# Substitutions at the interface between an antibody Fv and NapD

The surface covered by the binder was formed mainly by β-strands of the chaperone NapD from Aeromonadaceae. It presented aliphatic and aromatic side chains interspersed with charged ones, and continued into a glutamate-rich C-terminal tail. All structures and binding outcomes described here were predicted computationally, and none was measured.

Target sequence: MTEHEWHVASLVVYCRPEHMQAAMDAITRLEGVEVPVSSDQGKLVVAIEGPSKRGVVDAIDRIALLDGILSTTLIYHEFAELEAGEEQQ

Starting Fv: VH: QVQLVQSGAEVKKPGASVKVSCKAFGYTFTDHIMHWVRQAPGQGLEWVGWIIPLPDLTNYAQKFQGRVTMTRDTSISTAYMELSRLRSDDTAVYYCARGGSDSPALEIWGQGTMVTVSS VL: DIQMTQSPSSVSASVGDRVTIACRASESIRFLVNWYQQRPGKAPQLLIYAASRLQSGVPSRFSGSGSGTDFTLTINSLQPEDFATYYCQQSKSTPYTFGGGTKLEIK

Residues are numbered sequentially along each chain rather than by an antibody convention, and binder residues are labelled heavy or light. In the starting model, CDR-H2 lay over target Val12 and Lys43, CDR-H1 met target Ile75, and CDR-H3 ran beside target Tyr76 to Glu78. The light chain covered target Trp6 and the approach to the tail. Each round modified the best design so far, termed the parent, and was compared with it.

## Round 1

As far as predicted binding went, heavy Pro55→Glu / light Ala50→Tyr was strongly detrimental. In the parent, heavy Pro55 of CDR-H2 rested against target Val12 and Lys43, and light Ala50 of CDR-L2 against target Glu78. Larger side chains may have crowded either site, but the variant could not be placed reliably on NapD.

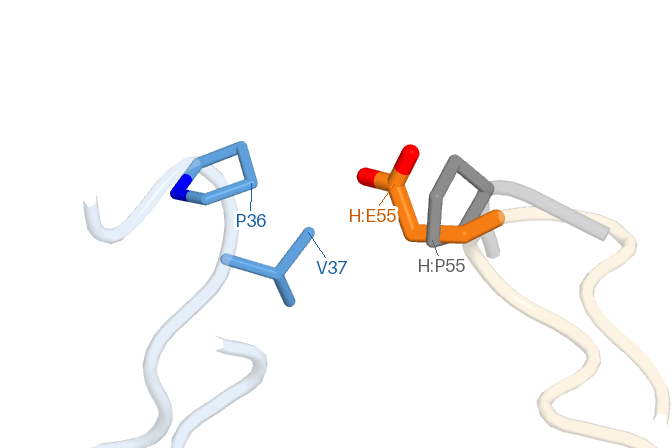
Heavy Pro55→Glu near target Pro36 and Val37, with the parent overlaid on the new pose, the old side chain gray, the new one orange and target residues blue. Each close-up shows one of several predicted models, with close polar atoms joined by dashes; some don't hold up in repeat predictions, and the text doesn't count them.

## Round 2

With heavy Leu57→Asn / light Phe31→Tyr, the Fv was predicted to bind far worse. Heavy Leu57 had contacted target Lys43, while light Phe31 of CDR-L1 sat among target Trp6, Val8, Glu78, Phe79 and Ala80. No dependable complex emerged. Both substitutions added polar groups, which are costly to bury without a partner.

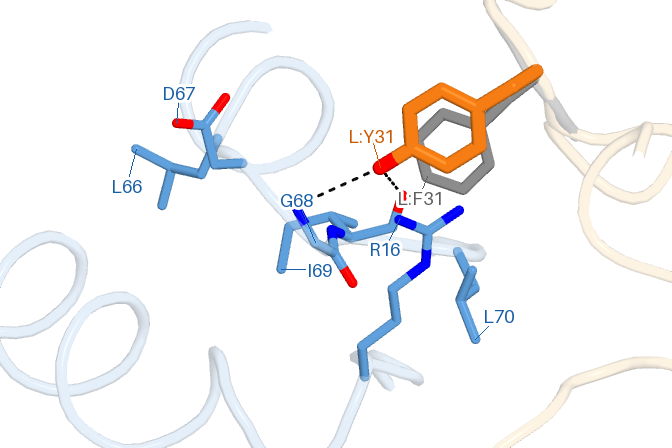
Light Phe31→Tyr near target Arg16, Leu66 and Asp67, with the parent overlaid on the new pose.

## Round 3

The computed verdict on heavy Pro55→Leu / heavy Pro104→Ile was that binding worsened greatly. Heavy Pro104 of CDR-H3 had lain against target Tyr76. Although both replacements were hydrophobic, the binding mode became uncertain, suggesting that compactness or backbone restraint mattered in at least one loop.

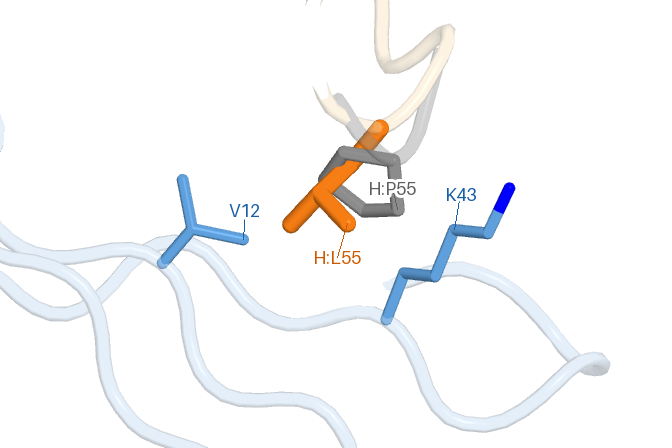
Heavy Pro55→Leu beside target Val12 and Lys43.

## Round 4

Heavy Ile52→Gln / heavy Pro55→Trp / light Arg30→Tyr sharply weakened predicted affinity. Both heavy positions had covered target Val12, and light Arg30 had contacted target Trp6 while forming a salt bridge with target Glu49. Tyrosine cannot supply that charge, but without a trustworthy pose its effect could not be separated from the added polarity and bulk in CDR-H2.

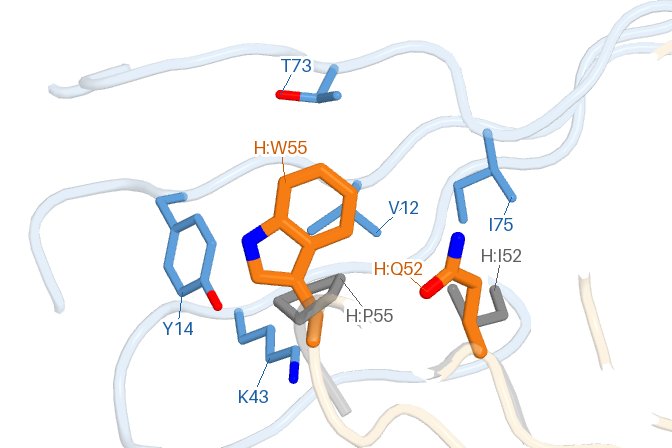
Heavy Ile52→Gln / heavy Pro55→Trp near target Val12, Tyr14 and Lys43, with the parent overlaid on the new pose.

## Round 5

Modelled affinity following heavy Leu57→Tyr / heavy Pro104→Tyr / light Ser28→Tyr turned out far lower. The heavy positions had engaged target Lys43 and Tyr76, respectively, whereas light Ser28 only grazed target Gln89. The rings may have needed more room than was available, although the model gave no firm placement for them.

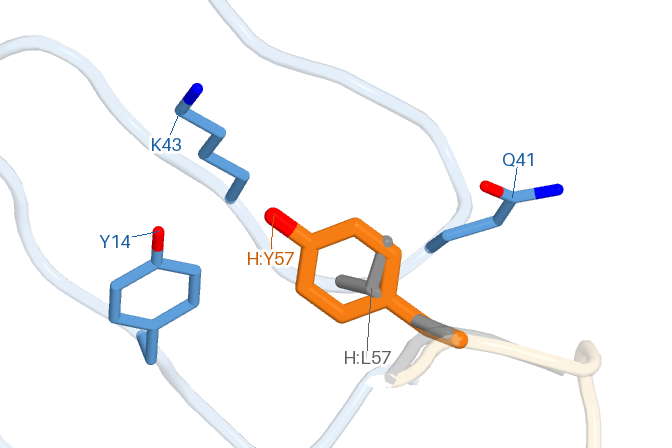
Heavy Leu57→Tyr near target Tyr14, Gln41 and Lys43, with the parent overlaid on the new pose.

## Round 6

For predicted binding, heavy Ser101→Leu / heavy Asp102→Phe / light Phe31→His was highly detrimental. Heavy Ser101 had shared a backbone hydrogen bond with target His77, and heavy Asp102 had made only marginal contact. The complex was poorly defined. Bulky residues may have reshaped CDR-H3, or the more polar histidine may have suited the patch around target Trp6 less well.

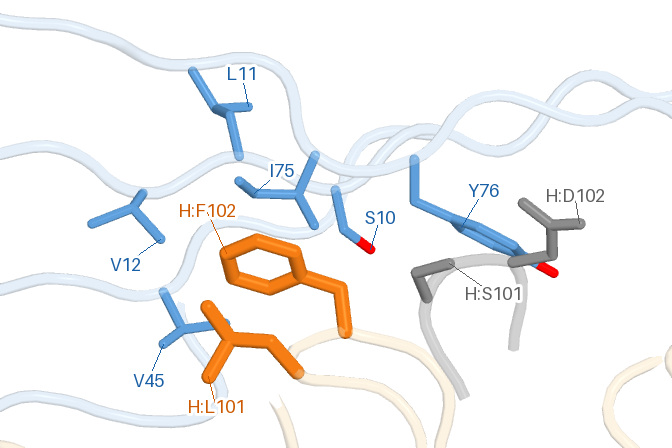
Heavy Ser101→Leu / heavy Asp102→Phe near target Val12, Ile75 and Tyr76, with the parent overlaid on the new pose.

## Round 7

Once heavy Pro55→Glu / heavy Pro104→Tyr / light Ala50→Asp was introduced, the Fv was expected to bind much worse. The prolines facing target Val12 and Tyr76 were gone, and a carboxylate replaced the methyl group beside target Glu78. Charge repulsion was plausible, but no reliable structure was obtained. The starting design remained the parent.

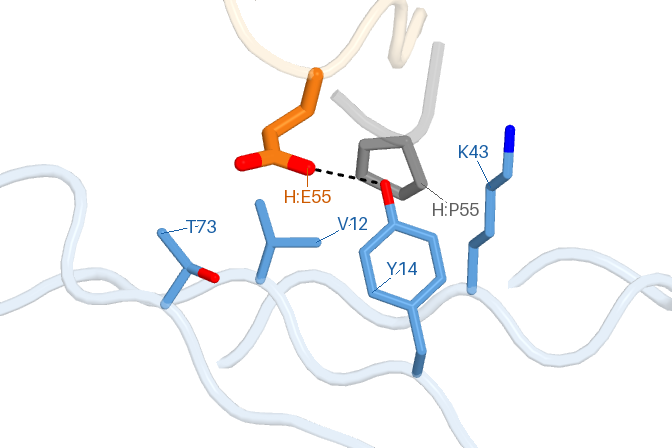
Heavy Pro55→Glu beside target Val12, Tyr14, Lys43 and Thr73.

## Round 8

The computed verdict on heavy Thr28→Ser / heavy Asp102→Glu / light Arg53→Lys was that binding improved. Light Arg53 of CDR-L2 had only brushed target Phe79, whereas lysine donated a hydrogen bond to its backbone. Heavy position 28 made no persistent contact in either form, and heavy Glu102 stayed peripheral. The new bond was a plausible explanation, though its effect was not isolated. All three substitutions were carried forward.

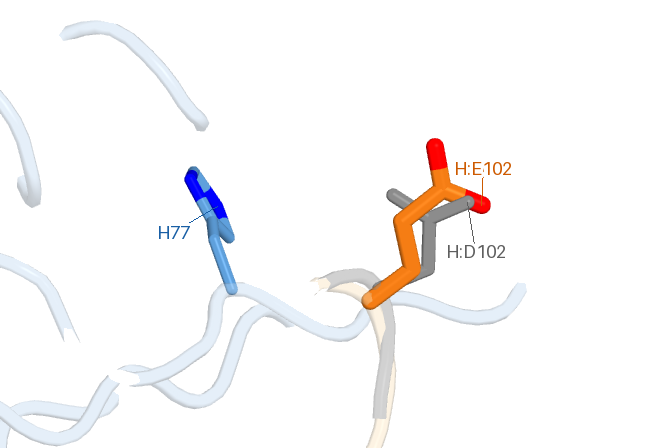
Heavy Asp102→Glu beside target His77.

## Round 9

Heavy Pro55→Lys / heavy Pro104→Val greatly weakened predicted affinity relative to the new parent. Lysine brought length and positive charge to a position facing target Val12 and Lys43, while valine removed the ring beside target Tyr76. Either could have disturbed the fit, and the variant had no convincing pose.

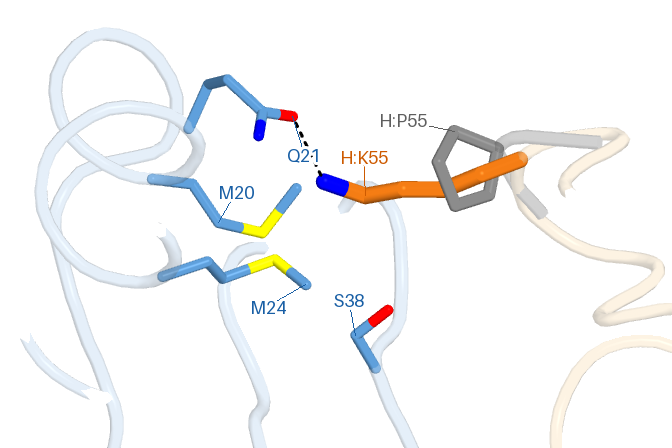
Heavy Pro55→Lys near target Met20, Gln21, Met24 and Ser38, with the parent overlaid on the new pose.

## Round 10

Computed affinity after heavy Asp56→Tyr / light Arg30→Trp / light Lys53→Met proved far lower. Heavy Asp56 had scarcely reached target Lys43, but the light residues had supplied the salt bridge to target Glu49 and the hydrogen bond to target Phe79. Removing both positive charges near an acidic surface may have been costly, although the new geometry was uncertain.

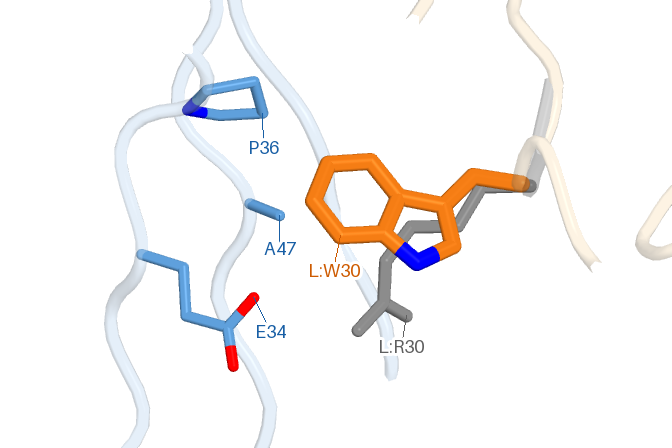
Light Arg30→Trp near target Glu34, Pro36 and Ala47, with the parent overlaid on the new pose.

## Round 11

In terms of predicted binding, heavy Trp50→Ile / light Ser52→Arg was detrimental. Unlike serine, light Arg52 engaged the tail, forming a salt bridge with target Glu86 and a hydrogen bond to the backbone of target Glu81. However, heavy Ile50 lost the contact that tryptophan had made with target Val37, and the bond between heavy Ser101 and target His77 disappeared. Gains on a presumably mobile tail apparently did not repay losses on the strands.

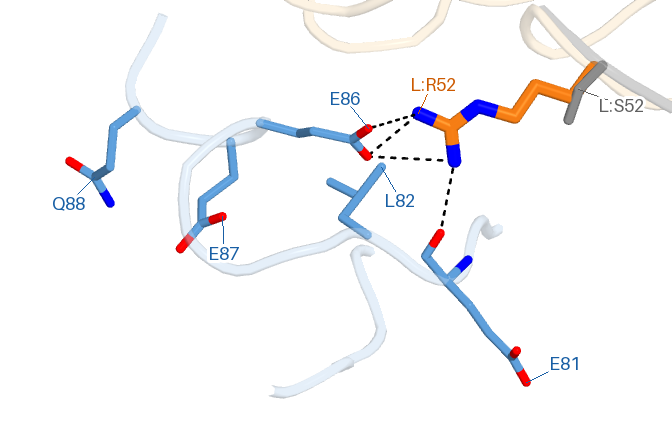
Light Ser52→Arg beside target Glu81, Leu82 and Glu86.

## Round 12

With heavy Pro55→Ala / heavy Glu102→Asp, the Fv was predicted to bind far better. Heavy Ala55 gave up packing against target Lys43 but retained both its backbone hydrogen bond to that residue and its contact with target Val12. Neighbouring heavy Leu54 now settled onto target Val12 and Thr73, although light Phe31 lost contact with target Val8.

The restored heavy Asp102 remained marginal. A small, less constrained residue at heavy position 55 may therefore have let CDR-H2 seat more closely, but neither substitution was tested alone. This variant became the parent.

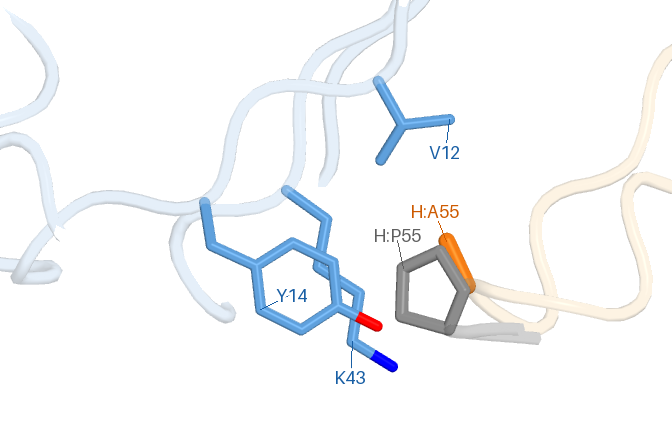
Heavy Pro55→Ala beside target Val12, Tyr14 and Lys43.

## Round 13

The modelled verdict on heavy Pro104→Leu / light Arg30→Ser was that binding worsened. Heavy Leu104 still met target Tyr76, but adjacent heavy Ser103 lost its hydrogen bond to target Glu78. Short, neutral light Ser30 lacked the salt bridge to target Glu49 and only skimmed target Trp6. Losses in either loop could have accounted for the decline.

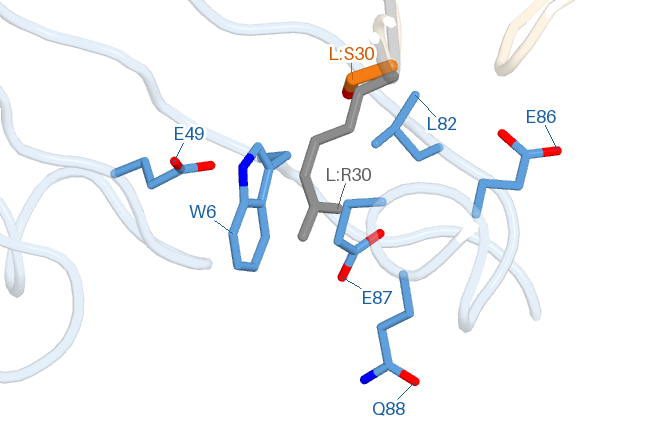
Light Arg30→Ser with target Trp6, Glu49, Leu82 and Glu87.

## Round 14

Heavy Leu54→Trp / heavy Gly100→Phe / light Ala50→Lys severely weakened predicted affinity. Heavy Trp54 contacted target Ile75 in place of Val12 and Thr73, and lost the backbone hydrogen bond to target Tyr14. Heavy Phe100 found no stable partner, and heavy Ser101 no longer bonded to target His77, perhaps because the loop shape depended on glycine. Light Lys50 bonded to the backbone of target Phe79, but light Lys53 ceased to do so.

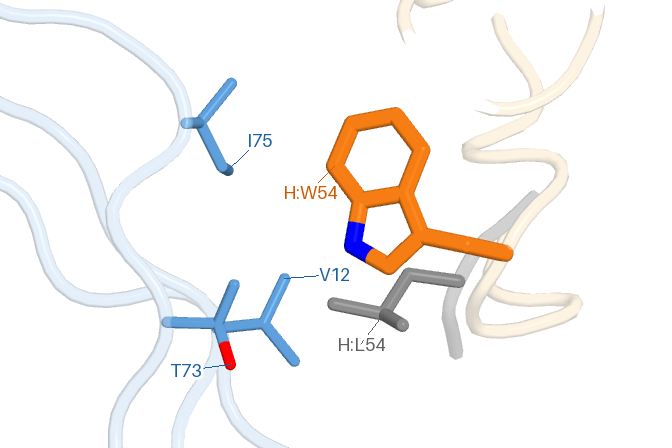
Heavy Leu54→Trp beside target Val12, Thr73 and Ile75.

## Round 15

Predicted affinity following heavy Asp56→Arg / heavy Pro104→Arg / light Phe31→Trp turned out much lower. Light Trp31 extended its contacts to target Val8 and Leu82, and heavy Arg104 added hydrogen bonds to target Tyr76 and Glu78, while heavy Arg56 made no lasting contact. Meanwhile heavy Leu54 left target Val12, and target Glu78 lost its hydrogen bond from heavy Ser103 and its packing with light Ala50. The larger residues seemed to gain contacts at their neighbours' expense.

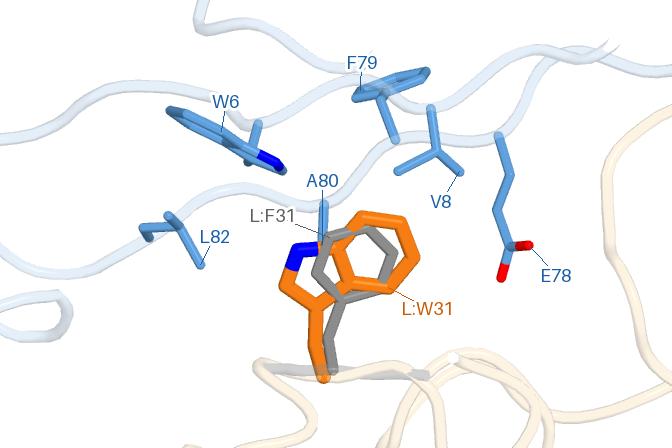
Light Phe31→Trp among target Trp6, Val8, Glu78, Phe79, Ala80 and Leu82.

## Round 16

As far as modelled binding went, heavy Ala55→Glu / heavy Pro104→Val was strongly detrimental. Heavy Glu55 kept the alanine's contacts and added a salt bridge to target Lys43, and heavy Val104 still touched target Tyr76. However, heavy Ile52 and Leu54 both withdrew from target Val12, and the latter also from target Thr73. The ion pair was probably worth less than the lost packing.

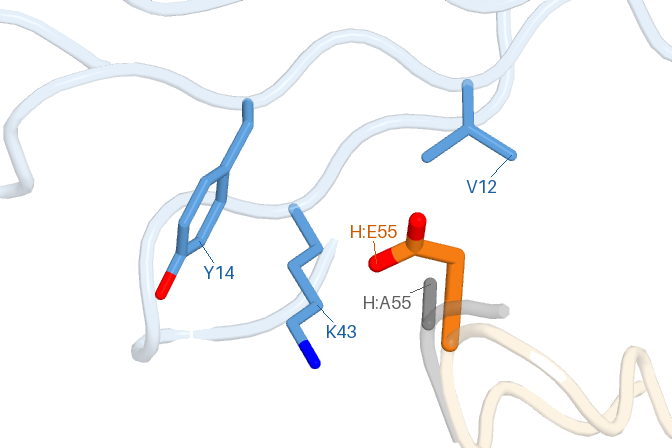
Heavy Ala55→Glu beside target Val12, Tyr14 and Lys43.

## Round 17

Given heavy Asp31→Trp / heavy Gly100→Leu / light Arg30→Val, the Fv was expected to bind far worse. Heavy Trp31 of CDR-H1 reached target Thr73, light Val30 stayed against target Trp6, and light Lys92 took over the salt bridge to target Glu49. Yet heavy Leu54 and Ala55 lost target Val12, and heavy Leu100 made no sustained contact. The bond between heavy Ser101 and target His77 was again absent, consistent with a structural role for the adjacent glycine.

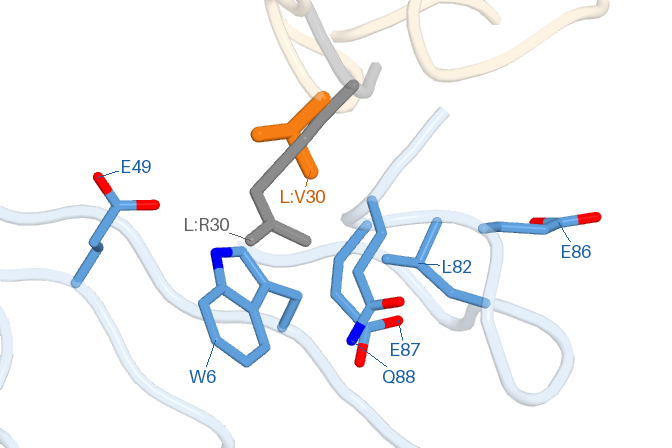
Light Arg30→Val with target Trp6, Glu49 and Leu82.

## Round 18

Heavy Ala55→Tyr / heavy Ser103→Lys / light Lys53→Ile greatly weakened computed affinity. These substitutions put a large ring at the position facing target Val12 and replaced the hydrogen-bond donors to target Glu78 and Phe79. Crowding and lost polar contacts were both possible causes, but the complex was too uncertain to distinguish them.

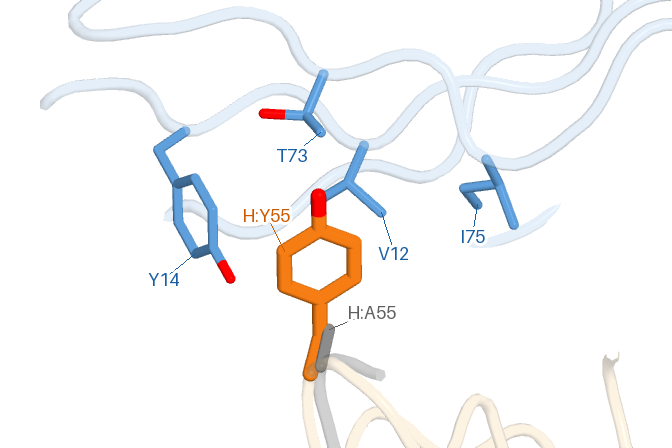
Heavy Ala55→Tyr near target Val12, Tyr14, Thr73 and Ile75, with the parent overlaid on the new pose.

## The resulting design and the preferences of NapD

The best design was that of round 12, with far better predicted binding than the start. It differed from the start by heavy Thr28→Ser / heavy Pro55→Ala / light Arg53→Lys, and its interface was modelled with confidence.

Final Fv: VH: QVQLVQSGAEVKKPGASVKVSCKAFGYSFTDHIMHWVRQAPGQGLEWVGWIIPLADLTNYAQKFQGRVTMTRDTSISTAYMELSRLRSDDTAVYYCARGGSDSPALEIWGQGTMVTVSS VL: DIQMTQSPSSVSASVGDRVTIACRASESIRFLVNWYQQRPGKAPQLLIYAASKLQSGVPSRFSGSGSGTDFTLTINSLQPEDFATYYCQQSKSTPYTFGGGTKLEIK

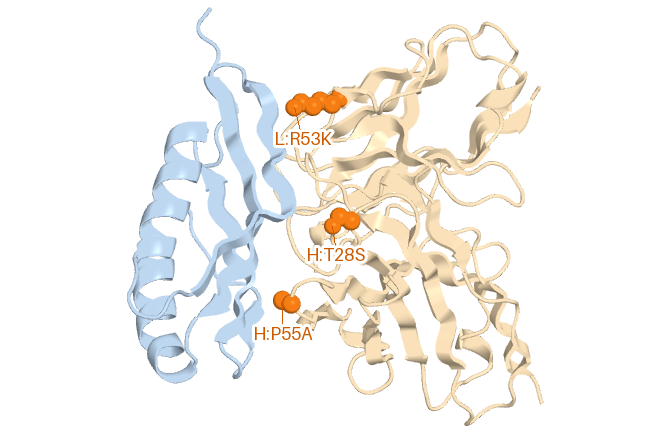
The whole final complex, with NapD pale blue, the Fv pale orange and side chains that differ from the start as orange spheres.

Because substitutions always came in combination, preferences at single positions remained inferences. In CDR-H2, the predictions favored aliphatic heavy Ile52 and Leu54 with small heavy Ala55 around target Val12, and hydrophobic heavy Trp50 and Leu57 against target Val37. Heavy Ile33, never varied, covered target Ile75 and Tyr76. In CDR-H3 they favored compact residues: heavy Gly100, heavy Ser101 paired with the backbone of target His77, heavy Ser103 bonded to target Glu78, and heavy Pro104 against target Tyr76.

On the light chain, the predictions favored cationic Arg30 beside target Trp6 and Glu49, the nonpolar ring of light Phe31, small light Ala50, and light Lys53 as a donor to the backbone of target Phe79. They disfavored designs with large or charged residues at heavy position 55, replacements of heavy Gly100 or Pro104, and new salt bridges or aromatic contacts gained at the cost of packing and hydrogen bonds along the target's strands.